User: The target is a DNA-binding protein from Streptosporangiales, possibly a single domain of it.
Target sequence: MPARRLVTALVRPPLRLDAGRVHGPGLPPPVVAAVDRLRAELAEAPFRAPTADRLGELGLTPPVLAVAERAGTILRLPGDIVLLPGADRAALRVLHDLPQPFTVGRAREALDAPRRVTIALLEHLHRQGRTERLPEGHRVPEDEQPGD
Starting minibinder: SKEEAERELRKAPALLAIGFHDFIRRGISKEDAYDYFSGLIMAVYGENDENNEQEDKEYSELMVLLDKLKAQ

Folding the sequences together gives this model.
Amino acid sequence: MPARRLVTALVRPPLRLDAGRVHGPGLPPPVVAAVDRLRAELAEAPFRAPTADRLGELGLTPPVLAVAERAGTILRLPGDIVLLPGADRAALRVLHDLPQPFTVGRAREALDAPRRVTIALLEHLHRQGRTERLPEGHRVPEDEQPGD
Amino acid sequence: SKEEAERELRKAPALLAIGFHDFIRRGISKEDAYDYFSGLIMAVYGENDENNEQEDKEYSELMVLLDKLKAQ
Repeated sequence: MPARRLVTALVRPPLRLDAGRVHGPGLPPPVVAAVDRLRAELAEAPFRAPTADRLGELGLTPPVLAVAERAGTILRLPGDIVLLPGADRAALRVLHDLPQPFTVGRAREALDAPRRVTIALLEHLHRQGRTERLPEGHRVPEDEQPGD
Repeated sequence: SKEEAERELRKAPALLAIGFHDFIRRGISKEDAYDYFSGLIMAVYGENDENNEQEDKEYSELMVLLDKLKAQ
């Protein structure tokens, strides 16, 4: 049963360090709590990233963000934007369905996101090679298959 | 003033190319130069939360230019 393997892994502390990284089943409880608050914050609006002040209120301080990012429990974008893992794939799915090419304004409307978050998502996808930039806008290449 | 900033932004392609090449001449990596100038362009064009077709066109053109500068 997966549950028994999970319980067994959660009982043991990290068993080793590798190049200064912690390997193990659990995150520090303050990090887990902060990420849970972020997940609740984004539940109905997955692209409306919290402001810097709001991140602090959620307990997502710079040290907590570093741990959470390293563990893969958050997605950090350029410009100090914080979303949940998989928001980039969800965004790509939305952008794929737009008429190509599309503008930042069209992407912003389709994502229902702040302009600064839309720009950060587009830059992130571009750096991954998942979108192209053209003088007339942005394009999702035909061979990209957004994940579920 | 905003009008003065907009006049400066209309000169932005030439100034971007000059600034990028100056970074390279000073020994800054293309990756670090790209990070700096992309961050600046993103901040400027993400500041207002209203759609503007001309600003979207300017953003796309500047980012394409920056991509070309990094690739060279």

Reply: All structures and changes in binding here are computed, not measured.

User: Binder Asn51 touches target Gly105 and hydrogen-bonds to Arg108 and Glu109. Binder Asp56 contacts target Thr103, Val104 and Gly105 and salt-bridges to Arg115, while binder Val64 rests on target Arg133, Leu134 and Pro135. What happens to binding with N51Q+D56F+V64L?

Reply: It probably deteriorates sharply, and no reliable pose emerges. Losing the charge pairing with target Arg115 is a plausible cause, though the swaps cannot be separated.

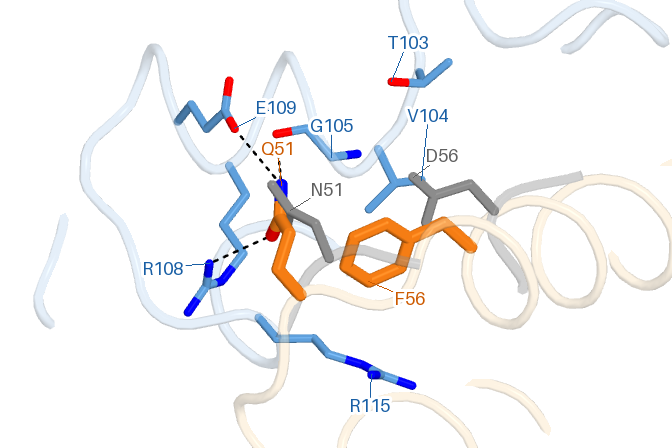
D56F and N51Q near target Val104, Arg108 and Arg115, with old side chains gray, new ones orange and target residues blue. Here and below, any dashes link polar atoms that lie close in one sampled model; the text goes by what most predictions agree on, which may be fewer bonds.

User: Binder Glu50 grazes target Arg115, and binder Tyr59 lies against target Val104 and Ile119. Does E50K+N51I+Y59F, which also replaces the hydrogen-bonding Asn51, improve complementarity?

Reply: No, predicted binding worsens greatly, with no dependable placement. Adding positive charge and removing a polar partner may both be costly beside the target's arginines.

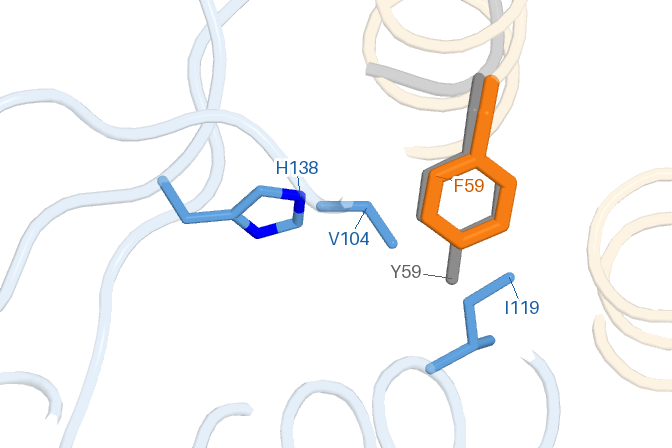
Y59F with target Val104, Ile119 and His138.

User: Binder Glu61 leans on target Pro135. Is E61A stronger or weaker than the running best?

Reply: Weaker, by prediction. Alanine hardly reaches Pro135, and binder Ser60 loses its contact there too, suggesting that the longer side chain helps seat this helix.

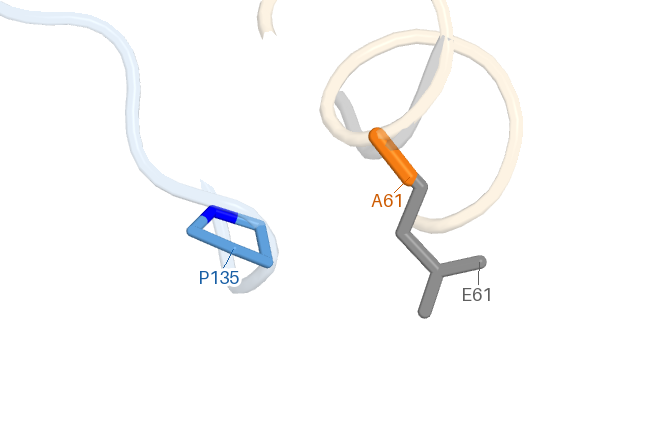
E61A beside target Pro135.

User: Binder Tyr34 presses against target Glu123 and hydrogen-bonds to it and Arg133. What does Y34D do to binding?

Reply: Binding probably deteriorates. Aspartate only brushes target Arg127 and seems too short to replace the ring and its hydroxyl.

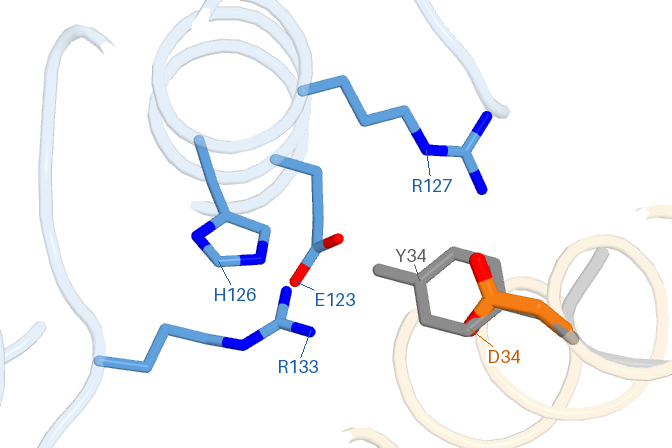
Y34D among target Glu123, Arg127 and Arg133.

User: Does Y59T, replacing the binder ring on target Val104 and Ile119, improve the fit?

Reply: No, computed binding is far worse, and the pose is uncertain. Threonine is probably too small to cover that hydrophobic patch.

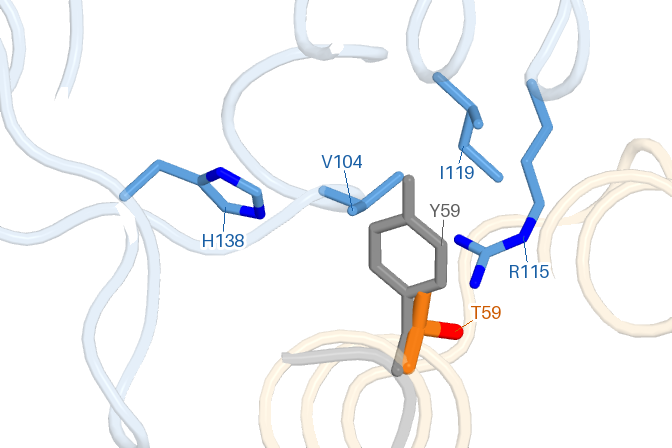
Y59T overlaid on the earlier design's pose, near target Val104 and Ile119.

User: Binder Tyr45 makes a backbone hydrogen bond to target Arg115. Is Y45I a stronger binder or a weaker one?

Reply: A much weaker one is predicted, with no trustworthy pose. A backbone bond does not explain that, but the ring may support the local structure in a way branched isoleucine cannot.

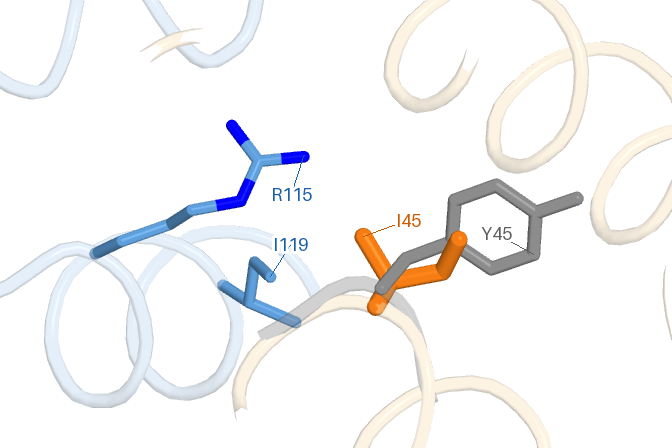
Y45I near target Arg115 and Ile119.

User: Binder Met42 nestles among target Pro78, Ile119, Ala120 and Glu123. Binder Asp67 bonds to target His126 and Arg133, and binder Tyr34 to target Glu123 and Arg133. What happens with Y34A+M42L+D67G?

Reply: Binding probably falls steeply, and the complex cannot be modelled reliably. Both polar partners of target Arg133 are removed, which could suffice, so leucine's own effect is unknown.

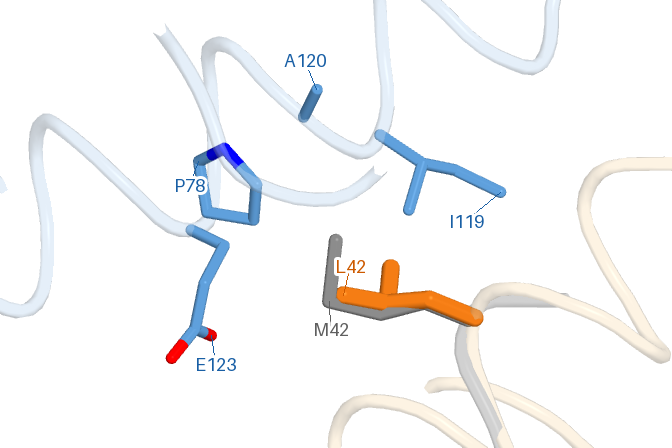
M42L overlaid on the earlier design's pose, among target Pro78, Ile119, Ala120 and Glu123.

User: Binder Asn48 skims target Arg115, binder Asn51 bonds to target Arg108 and Glu109, and binder Val64 sits on target residues 133 to 135. Does N48D+N51D+V64F improve complementarity?

Reply: Yes, predicted binding improves, making this design the running best. Binder Asp51 salt-bridges to target Arg108 and Arg115, despite lying near the like-charged Glu109. Binder Asp48 still only skims Arg115, and Phe64 covers target Leu134 and Pro135. Binder Asp49 lets go of Arg108, and Ser60 of Pro135. Extra negative charge beside the arginines may explain the gain, but no swap is isolated.

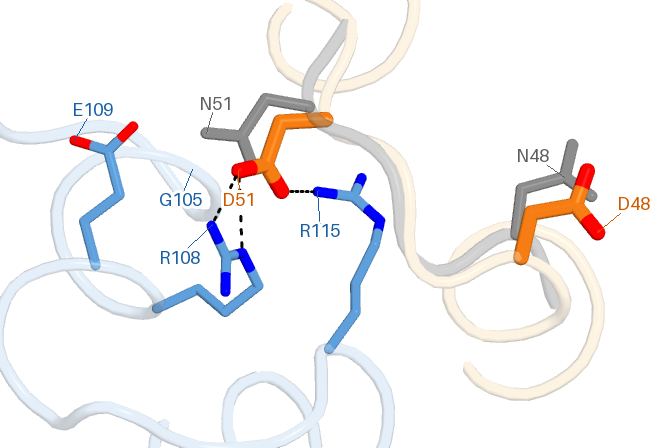
N51D and N48D near target Arg108, Glu109 and Arg115.

User: Binder Gly46 lightly touches target Arg115, Arg116 and Ile119. Binder Asp49 bonds to Arg115's backbone, and binder Asp67 to target His126 and Arg133. Is G46N+D49P+D67N stronger or weaker than the running best?

Reply: Far weaker in the prediction, without a credible pose. Asparagine may crowd glycine's place, proline may distort the loop, and neutralizing position 67 forfeits a salt bridge.

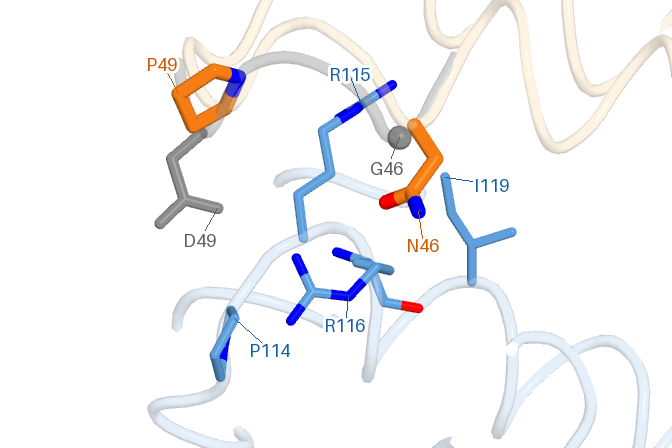
G46N and D49P near target Pro114, Arg115, Arg116 and Ile119.

User: Binder Leu15, in the first helix, has no lasting target contact. What happens to binding with L15I?

Reply: It probably improves, and this design becomes the running best. Isoleucine also stays off the target, so contacts offer no explanation. Packing within the binder may be involved.

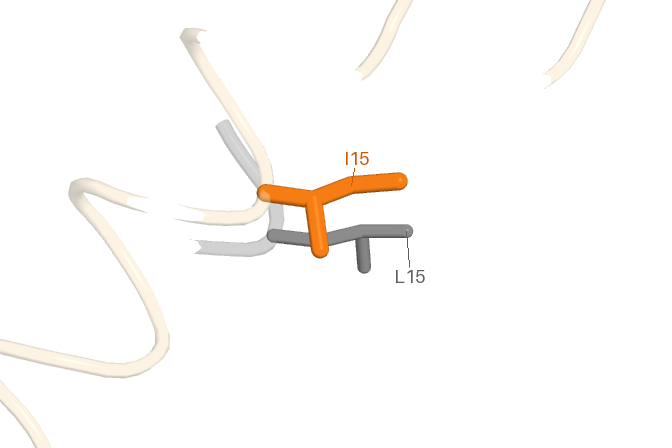
L15I, with no target residue close enough to draw.

User: Binder Glu8 and Gly39 lack steady target contacts, while binder Phe64 lies on target Leu134 and Pro135. Does E8L+G39L+F64V improve the fit?

Reply: No, modelled binding worsens. Binder Leu8 stays clear, Leu39 reaches target Pro78, and Val64 adds back the contact with target Arg133. This design alone cannot show which swap hurts.

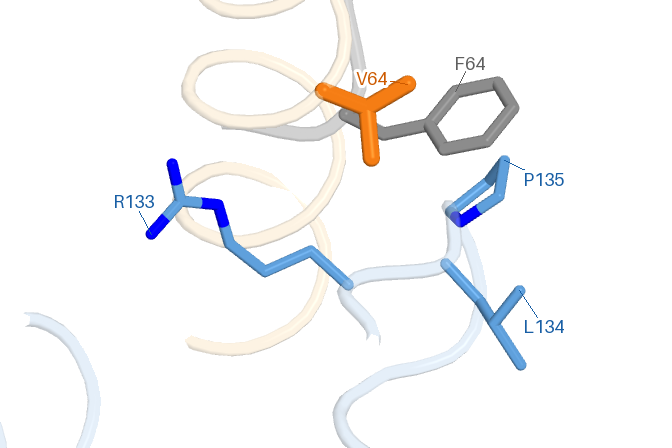
F64V against target Arg133, Leu134 and Pro135.

User: Binder Pro13 makes no sustained contact with the target. Is P13K stronger or weaker?

Reply: Much weaker, as computed. Lysine makes none either, so the cause may be a change in the shape of the binder's first helix.

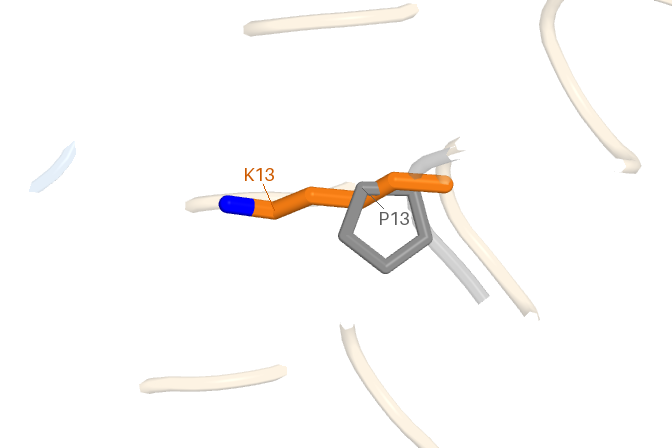
P13K, with no target residue near enough to show.

User: What happens with G39L alone, at a binder glycine with no regular target contact?

Reply: Binding probably deteriorates. Leucine again meets target Pro78, but its bulk may disturb how the helix sits. This swap could account for the loss with E8L+G39L+F64V.

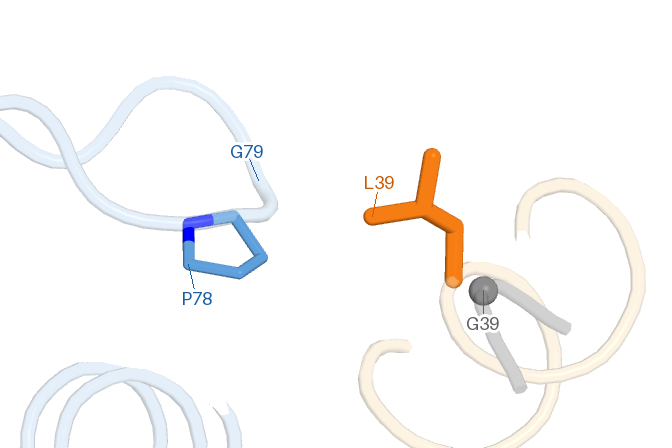
G39L beside target Pro78 and Gly79.

User: Binder Glu8 and Gly19 make no consistent target contact, and binder Glu61 rests on target Pro135. Does E8L+G19K+E61Q improve complementarity?

Reply: No, binding is expected to worsen. Binder Gln61 keeps the Pro135 contact and the others stay off the target, so the interface gives no clear reason. Each swap makes the binder less negative, which may suit this arginine-rich target poorly.

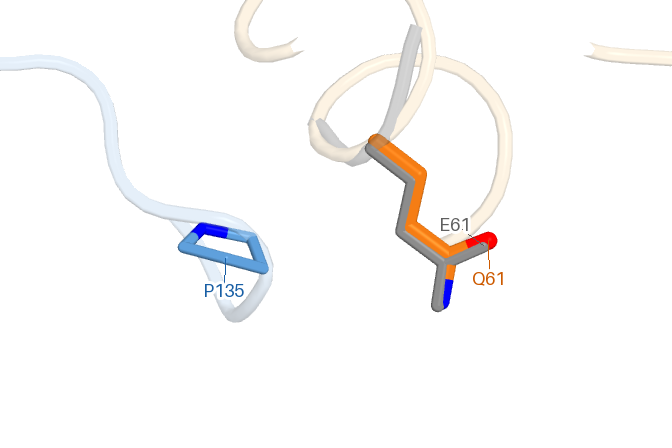
E61Q beside target Pro135.

User: Binder Tyr34 bonds to target Glu123 and Arg133, while binder Tyr45 and Asp56 both engage target Arg115. Is Y34Q+Y45F+D56Q stronger or weaker than the running best?

Reply: Far weaker by prediction, and the pose moves. Binder Gln34 touches target Arg127 instead. Binder Phe45 keeps the backbone bond and lies against target Val104, Arg115 and Ile119, while binder Gln56 retains only the bond to target Gly105's backbone. Binder Asp51 also loses its packing and its salt bridge to Arg115. The lost polar anchors probably outweigh the new packing.

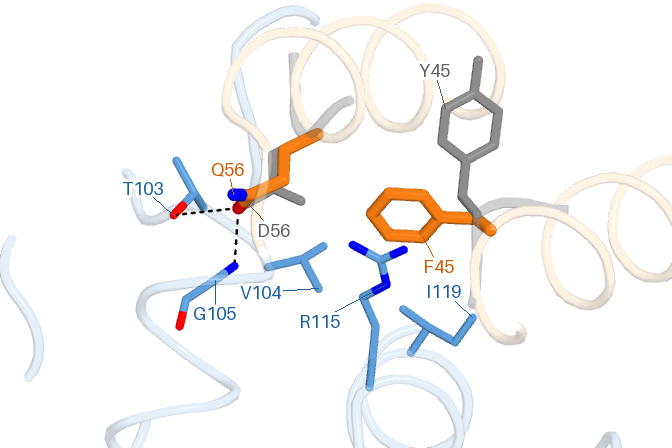
D56Q and Y45F near target Val104, Gly105, Arg115 and Ile119.

User: What happens with F64V alone, replacing the binder ring on target Leu134 and Pro135?

Reply: Binding probably stays level, and the running best keeps phenylalanine. Valine touches both residues plus target Arg133, so either side chain seems adequate. That suggests the earlier gain from N48D+N51D+V64F came mainly from one or both aspartates.

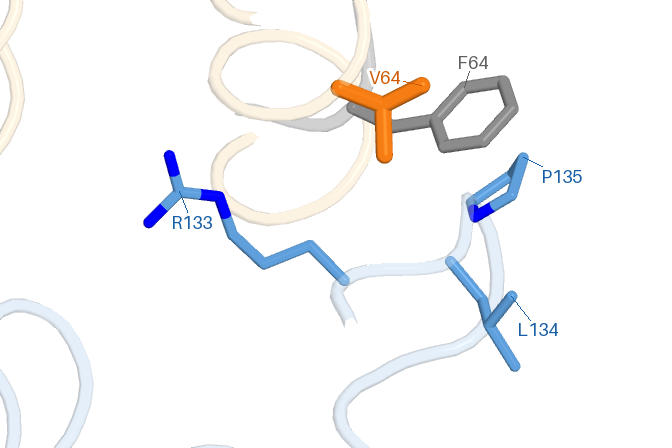
F64V with target Arg133, Leu134 and Pro135.

User: Which design is best overall?

Reply: The one carrying L15I+N48D+N51D+V64F, which has a confidently modelled interface and is predicted to bind far better than the start.
Final sequence: SKEEAERELRKAPAILAIGFHDFIRRGISKEDAYDYFSGLIMAVYGEDDEDNEQEDKEYSELMFLLDKLKAQ

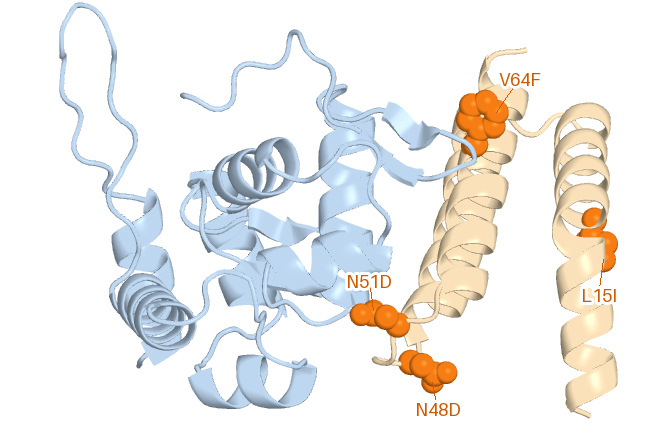
The final complex, with the target pale blue, the binder pale orange and side chains that differ from the start as orange spheres.

User: What does this target want from a binder?

Reply: The predictions favor acidic side chains facing its arginines: binder Asp51 at target Arg108 and Arg115, Asp56 at Arg115, Asp35 at Arg127 and Asp67 at Arg133. These roles are inferred from contacts and combined swaps.

They also favor binder Tyr34 bridging target Glu123 and Arg133, and tyrosine at binder positions 45 and 59, the latter covering target Val104, Ile119 and His138. Binder Met42 supplies hydrophobic packing around target Ile119 and Ala120. Near target Pro135, binder position 61 prefers glutamate to alanine, and position 64 accepts valine or phenylalanine.

The computed results argue against replacing those tyrosines with smaller residues, neutralizing the interface aspartates, or putting leucine at binder position 39 just to gain a contact. Away from the target, they favor keeping binder Pro13 and using isoleucine at position 15.